Biochemist: The target is a putative PIN family toxin component of a toxin-antitoxin system from Bacteroidota.

Target sequence: MIKLETKPLKMDLQKRSLIKFSMKRKRIIFDTNALISAFLLKKSVSSLAFDSALMKGEIITSEVIHKEFVTVFFRNKFDNYVTFANRLELVESLESQLLFWPENLIKPLQICRDPHDDIYLELAVASHAFCIVTGDRDLLSIDPFYETRIVTASDFLSLF

Starting minibinder: DKKTKEFLEYAEEYIIKKLRIALEADGPSASEVYIKLVRKFVKKYRKANGGSSEEELKAIVIEIFLDIEKRRRRRRARRIIRRMRR

The two are predicted to dock like this:
Amino acid sequence: MIKLETKPLKMDLQKRSLIKFSMKRKRIIFDTNALISAFLLKKSVSSLAFDSALMKGEIITSEVIHKEFVTVFFRNKFDNYVTFANRLELVESLESQLLFWPENLIKPLQICRDPHDDIYLELAVASHAFCIVTGDRDLLSIDPFYETRIVTASDFLSLF
Amino acid sequence: DKKTKEFLEYAEEYIIKKLRIALEADGPSASEVYIKLVRKFVKKYRKANGGSSEEELKAIVIEIFLDIEKRRRRRRARRIIRRMRR
Repeated sequence: MIKLETKPLKMDLQKRSLIKFSMKRKRIIFDTNALISAFLLKKSVSSLAFDSALMKGEIITSEVIHKEFVTVFFRNKFDNYVTFANRLELVESLESQLLFWPENLIKPLQICRDPHDDIYLELAVASHAFCIVTGDRDLLSIDPFYETRIVTASDFLSLF
Repeated sequence: DKKTKEFLEYAEEYIIKKLRIALEADGPSASEVYIKLVRKFVKKYRKANGGSSEEELKAIVIEIFLDIEKRRRRRRARRIIRRMRR
């Protein structure tokens, strides 16, 4: 007299699929200076924030934000820290780690007069971003912005 | 001068390598797009060789790099959006 008790394998597989599909990683936006600090200053607060965001969440950007980053990162003032060739390699590596939000899903906002700040806020709204990591006092003064926090790298490490 | 020539050799090798990798990844169907990018590079490279400063040469390399990677990302983004929305 042997009892055989088995759970439906179909239900366990469906539950696994639903959990994976429904899990959404928090989306984090880094401004240009926070990214530069993360790459140039090993073991800095910015570098730790970047690594934490990459591990626990998803770092997002847009083509406009990324173009600004590349433009700034290749300015001559960084020549004494990193070669041109190494900067290209760093940017290639960064591009493989970022999620580029499609441009057609990012709507313009007329929130402030500085278009430089608008690009981060526009991405945050479009992507329902968890936070923007920045040291820019003008951006920090807007925190909270709708559902998005605007925080320093130090505060990000405490918050996330 | 000597530093300018060394940078030009690096930039030429880097851009050609990058375009070759992009062509191999996207296959022959993208060849017309990459041919246009190569012609743009050669035209700007010849202008730079005609006495452009090192800063102008760096800007040309960065512009071509950004153009190539943006085109590749726009194709990936369309595929990702379709999968996320379906």

Structural biologist: All structures here are computed, and each outcome comes from scoring a predicted interface rather than from measurement.

Biochemist: The first step puts phenylalanine in place of the binder's Tyr14 and isoleucine in place of Leu37. Tyr14, in helix 1, rests on target Leu88 and hydrogen-bonds to Glu92; Leu37, in helix 2, has no stable contact. What happens?

Structural biologist: It is a predicted gain and becomes the parent sequence. Phe14 keeps Leu88 without the hydrogen bond, and Ile37 stays uninvolved. The ring's packing may matter more than its hydroxyl.

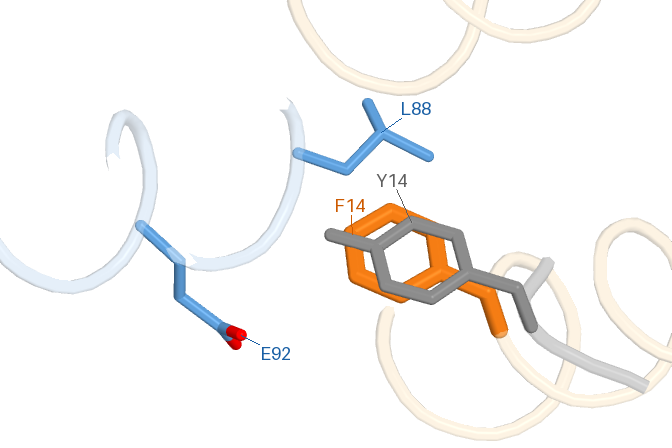
Phenylalanine in place of Tyr14 near target Leu88 and Glu92, with the old side chain gray, the new orange and target residues blue. In every panel, a dashed line is a polar contact in that particular model; some don't hold up in repeat predictions, and the text doesn't count them.

Biochemist: Next come tryptophan in place of Phe14, tyrosine in place of Met84 and histidine in place of Arg85. Of the latter two, only Met84 even grazes the target, at Ser17 and Leu18.

Structural biologist: This is inferior by the score, so the parent sequence stays. Trp14 still meets only target Leu88, and the others make no lasting contact. Binder Lys70 loses its salt bridge to target Glu103, but the cause is unclear.

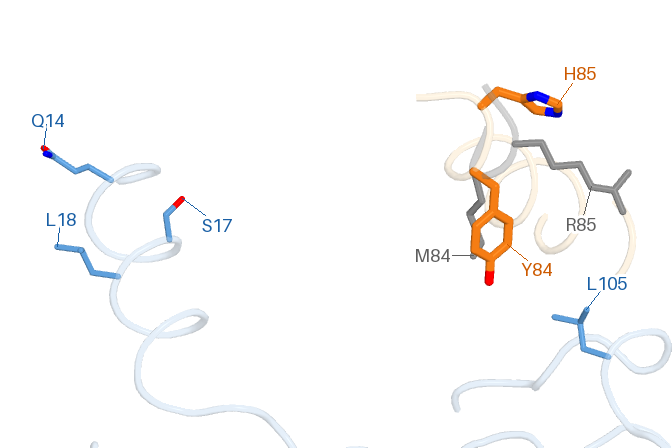
Tyrosine in place of Met84 and histidine in place of Arg85, with target Ser17 and Leu18.

Biochemist: What about tyrosine in place of Lys18, leucine in place of Phe65 and glycine in place of Ile81? Lys18 pairs with target Glu92. In helix 3, Phe65 lies against target Val91 and Glu95, while Ile81 is peripheral.

Structural biologist: The set is predicted to be deleterious and is dropped. The pose shifts, Tyr18 cannot form the salt bridge, Leu65 only brushes target Leu88 and Val91, and Gly81 is out of contact. Lost charge and bulk could both contribute.

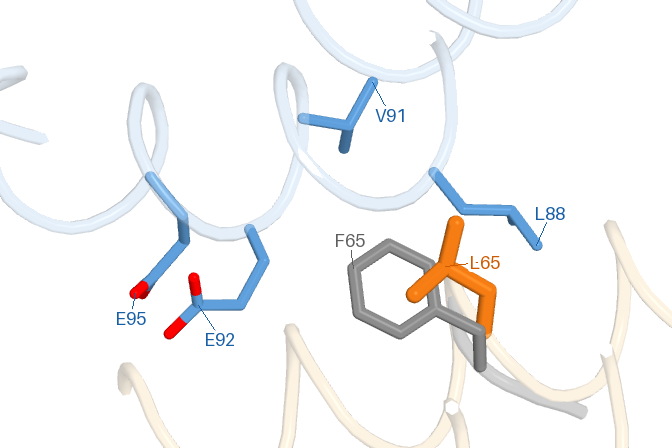
Leucine in place of Phe65, with target Leu88, Val91, Glu92 and Glu95.

Biochemist: Now take methionine in place of Asp1, arginine in place of Lys58 and glycine in place of Glu69. Asp1 is free; in helix 3, Lys58 touches target Phe84 and Glu69 sits against target Glu95.

Structural biologist: These are expected to enhance affinity, and all are kept. In a shifted pose, Arg58 adds a hydrogen bond to target Asn76 and a salt bridge to Asp79, despite nearby Arg87. Gly69 removes a like-charge pairing, which may also help. Met1 remains free.

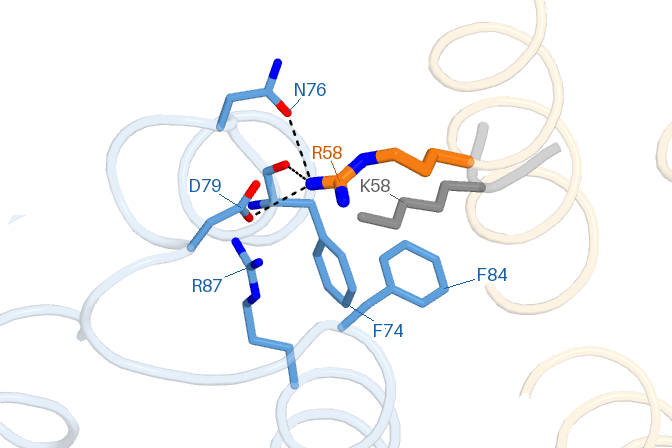
Arginine in place of Lys58, with target Asn76, Asp79, Phe84 and Arg87.

Biochemist: And valine in place of Thr4, glutamine in place of Phe7 and threonine in place of Ile62? Only Ile62 currently holds a contact, against target Phe74 and Phe84.

Structural biologist: That gives a predicted gain and a new parent sequence. Gln7 lies on target Phe84 and hydrogen-bonds to the backbone of Phe84 and Ala85, plausibly anchoring helix 1. Thr62 retains target Phe74, while Val4 touches nothing steadily.

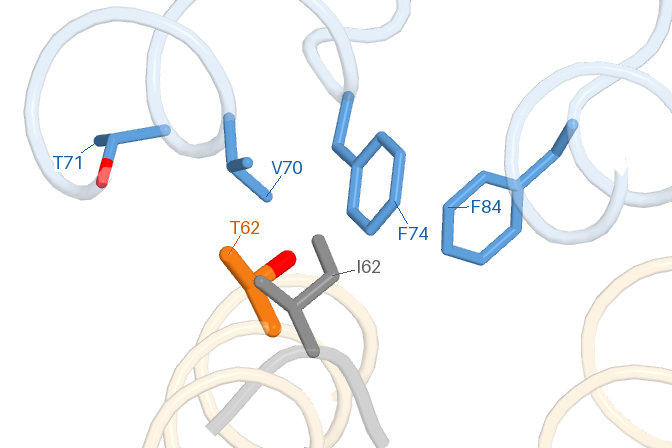
Threonine in place of Ile62, with target Phe74 and Phe84.

Biochemist: Suppose we have arginine in place of Lys18, which pairs with target Glu92, and tryptophan in place of Thr62, which touches target Phe74.

Structural biologist: The pair is inferior by the score and is discarded. Arg18 bridges target Glu92 and Glu95, and Trp62 covers Val70, Thr71 and Phe74. However, the binder's Gln7 and Arg58 each lose a backbone hydrogen bond, so the bulky ring may unsettle them.

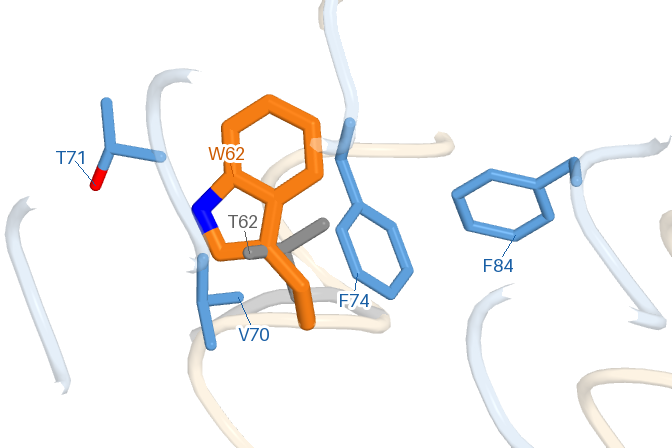
Tryptophan in place of Thr62 near target Val70, Thr71 and Phe74, with the old binder overlaid on the new pose.

Biochemist: How about arginine in place of Lys2, which is off the interface, and lysine in place of Glu54, whose negative charge lies near target Asp79?

Structural biologist: They are expected to reduce affinity and are not kept. Arg2 stays free, and Lys54 pairs with Asp79 and touches target Asn76. Yet binder Gln7 loses its backbone hydrogen bonds, perhaps outweighing the new salt bridge.

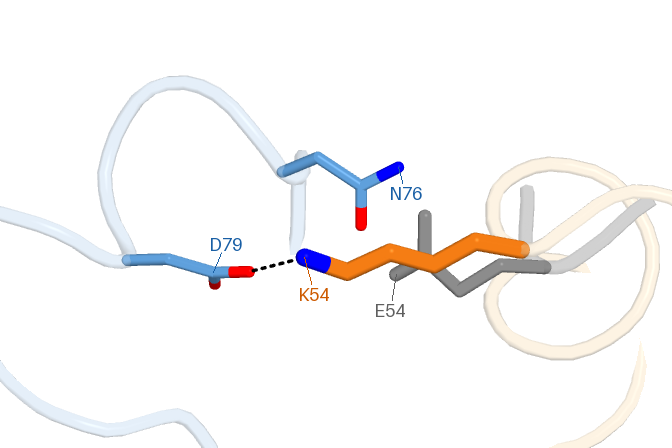
Lysine in place of Glu54, with target Asn76 and Asp79.

Biochemist: This step has asparagine in place of Arg58 and valine in place of Leu66. Arg58 engages target Phe74, Arg75, Asn76, Asp79 and Phe84; Leu66, in helix 3, rests on target Lys67 and Val70.

Structural biologist: The predicted loss is large, and the parent sequence stands. Asn58 retains only Phe84 and Val66 only Val70, and binder Gln7's backbone bonds go too. Both replacements seem too short, and asparagine lacks the charge for Asp79.

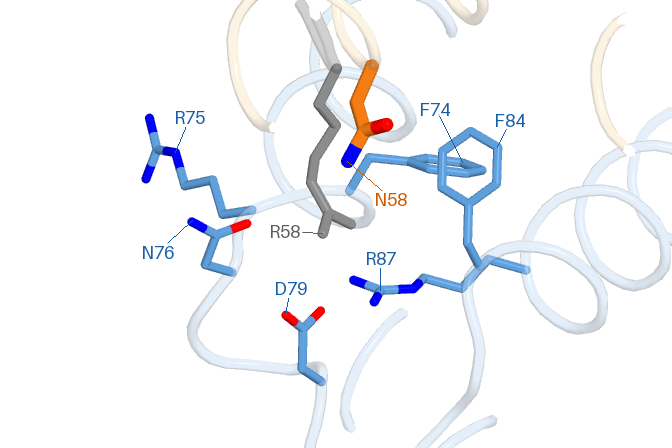
Asparagine in place of Arg58, with target Phe74, Arg75, Asn76, Asp79 and Phe84.

Biochemist: Then consider aspartate in place of Leu66 and asparagine in place of Arg73. Farther along helix 3, Arg73 bridges target Glu63 and Glu95 and leans on Phe100.

Structural biologist: This is predicted to be strongly deleterious and is set aside. No reliable pose emerges, so new contacts cannot be read. A charge beside target Val70 and a lost cation between the glutamates are both plausible causes.

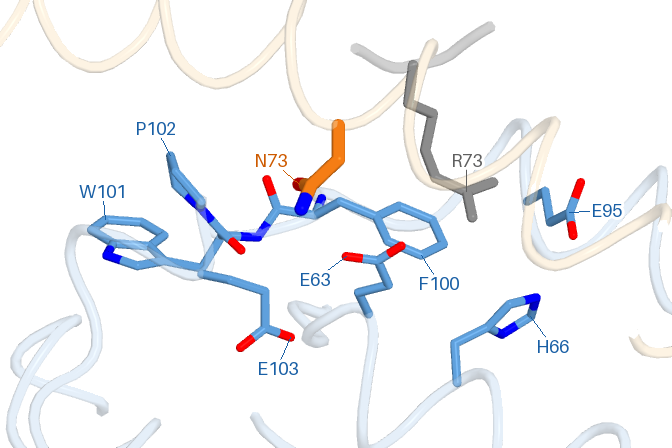
Asparagine in place of Arg73, with target Glu63, Glu95 and Phe100.

Biochemist: What of tyrosine in place of Phe14 and arginine in place of Glu55? Phe14 now lies across target Leu88, Glu89 and Glu92, while Glu55 skims target Asn76.

Structural biologist: It is a predicted loss, so neither is adopted. Tyr14 regains its hydrogen bond to Glu92, Arg55 has no steady partner, and binder Gln7 loses its bond to target Ala85. As in the first step, the hydroxyl brings no evident benefit.

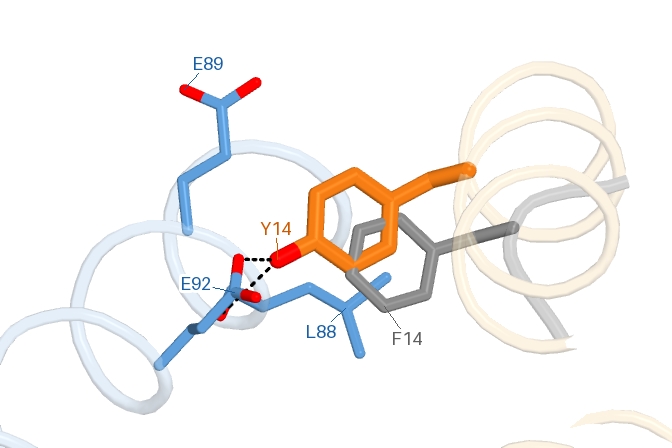
Tyrosine in place of Phe14, with target Leu88, Glu89 and Glu92.

Biochemist: Next is isoleucine in place of Val61, which touches target Phe84, with serine in place of Leu66, which covers target Lys67 and Val70.

Structural biologist: That is far inferior by the score and goes no further. Ile61 preserves its contact, but Ser66 scarcely reaches Val70. Lost nonpolar packing there is the likelier explanation.

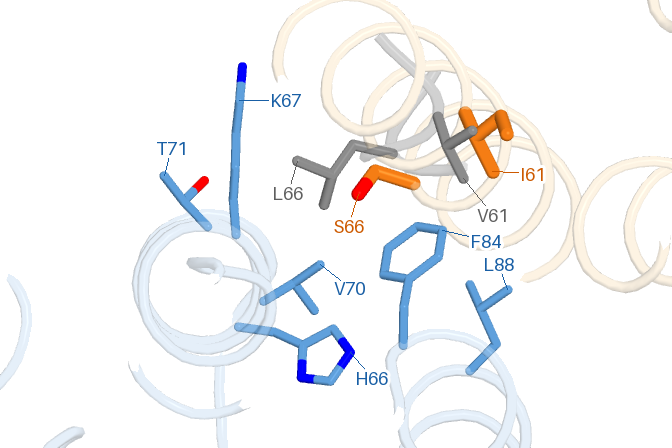
Serine in place of Leu66 and isoleucine in place of Val61, with target Lys67, Val70 and Phe84.

Biochemist: Arginine in place of Lys18 returns, now with histidine in place of Lys70. Lys18 pairs with target Glu92; Lys70 touches target Glu63 and pairs with Glu103.

Structural biologist: The combination is predicted to be beneficial and becomes the parent sequence. Arg18 reaches both Glu92 and Glu95, while His70 keeps Glu63 and hydrogen-bonds to Glu103. Both appear to suit this acidic surface, which points toward Trp62 as the earlier problem.

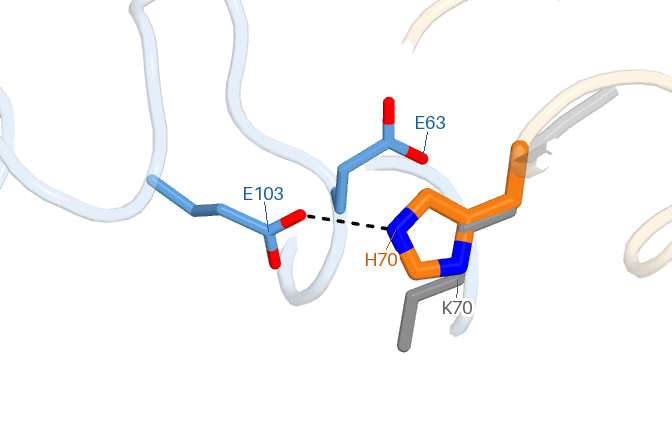
Histidine in place of Lys70 near target Glu63 and Glu103, with the old binder overlaid on the new pose.

Biochemist: What follows from glycine in place of Ala11, glutamate in place of Ser29 and arginine in place of Ser52? Ala11 sits against target Phe84; neither serine is at the interface.

Structural biologist: A large predicted loss, leaving the parent sequence unchanged. Gly11 merely grazes target Leu88, the others remain uninvolved, and binder Gln7's backbone bonds disappear. Glycine removes a packing methyl group and may loosen helix 1.

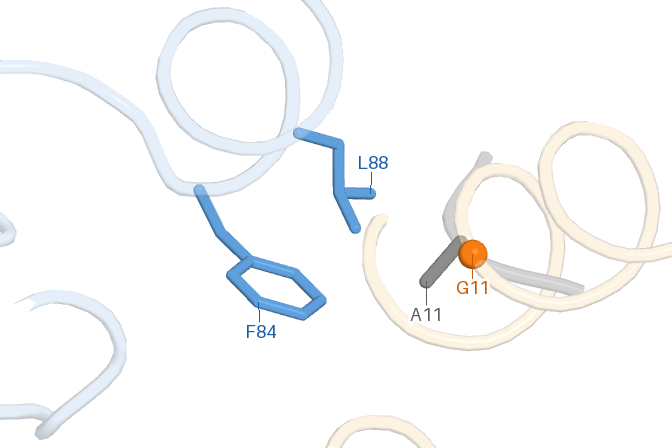
Glycine in place of Ala11, with target Phe84 and Leu88.

Biochemist: Now we have aspartate in place of Tyr10, leucine in place of Thr62 and isoleucine in place of Leu66. Tyr10 touches target Ala85 and hydrogen-bonds to Glu89; Thr62 meets target Phe74, and Leu66 target Lys67 and Val70.

Structural biologist: These are expected to reduce affinity sharply and are dropped. The pose moves, Leu62 adds Val70, Ile66 loses Lys67, and Asp10 hardly reaches Ala85. Trading a ring for a short acid near Glu89 may be costly, though no mutation is isolated.

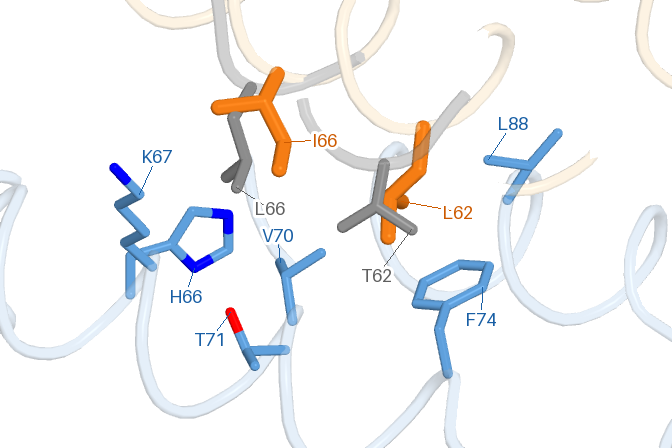
Leucine in place of Thr62 and isoleucine in place of Leu66, with target Lys67, Val70 and Phe74.

Biochemist: And leucine in place of Phe65, phenylalanine in place of Leu66 and glutamate in place of Arg83? Phe65 spans target Val70, Phe74, Leu88, Val91, Glu92 and Glu95. Leu66 has its usual partners, and Arg83 brushes target Lys15.

Structural biologist: The result is much inferior by the score, so it is not retained. Leu65 holds only Leu88, Phe66 trades Val70 for target His66, and Glu83 is out of contact. The hydrophobic center probably ends up poorly filled.

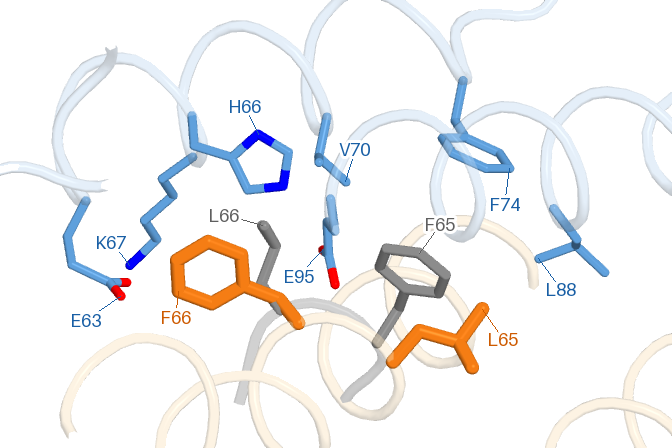
Leucine in place of Phe65 and phenylalanine in place of Leu66, with target His66, Val70, Phe74 and Leu88.

Biochemist: How does histidine in place of Phe14 fare with glutamine in place of Glu55? Phe14 covers target Leu88, Glu89 and Glu92, and Glu55 just reaches target Asn76.

Structural biologist: The pair is predicted to be neutral, and the parent sequence stays. His14 keeps the packing and hydrogen-bonds to both glutamates, while Gln55 remains marginal. The new bonds may only repay the cost of shedding water.

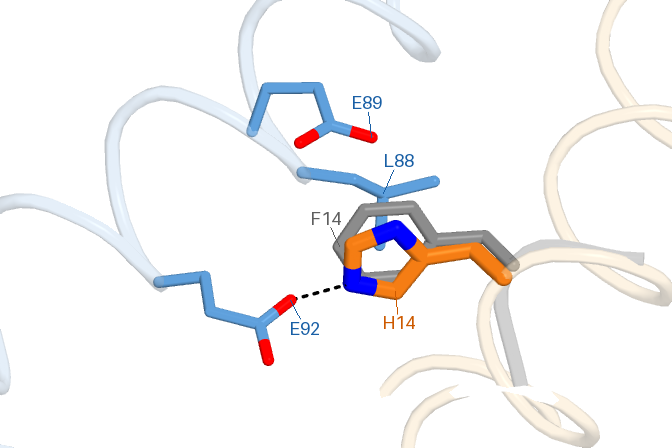
Histidine in place of Phe14, with target Leu88, Glu89 and Glu92.

Biochemist: Which design is best overall?

Structural biologist: The one that gains Arg18 and His70. It is far superior to the start by the score, with a confidently predicted interface.

Final sequence: MKKVKEQLEYAEEFIIKRLRIALEADGPSASEVYIKIVRKFVKKYRKANGGSSEEELRAIVTEIFLDIGHRRRRRRARRIIRRMRR

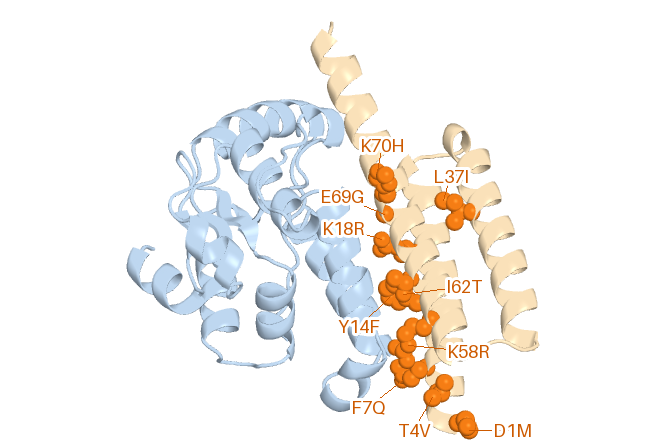
The final complex, with the target pale blue, the binder pale orange and side chains differing from the start as orange spheres.

Biochemist: So what does this target want?

Structural biologist: The predictions favor a nonpolar center with polar edges, presented by helices 1 and 3. The binder's Phe65 and Leu66 cover the patch around target Val70, Ala11 and Val61 fit against target Phe84, and modest Thr62 meets target Phe74. Binder position 14 suits phenylalanine or histidine over target Leu88.

Around that center, binder Gln7 bonds to the target backbone, and Tyr10 and His70 bond to target Glu89 and Glu103. Arginines at binder positions 18, 58 and 73 answer the target's acidic Glu92, Asp79 and Glu63, with Glu95 shared by the first and last.

Since mutations come in groups, individual credit is uncertain. Still, the predictions favor avoiding leucine at binder position 65, glycine at 11, tryptophan at 62, acids at 10 and 69, and short replacements for Arg58 or Arg73. Every step replacing Leu66 brings a large predicted loss, and added contacts tend not to pay when Gln7's backbone bonds give way.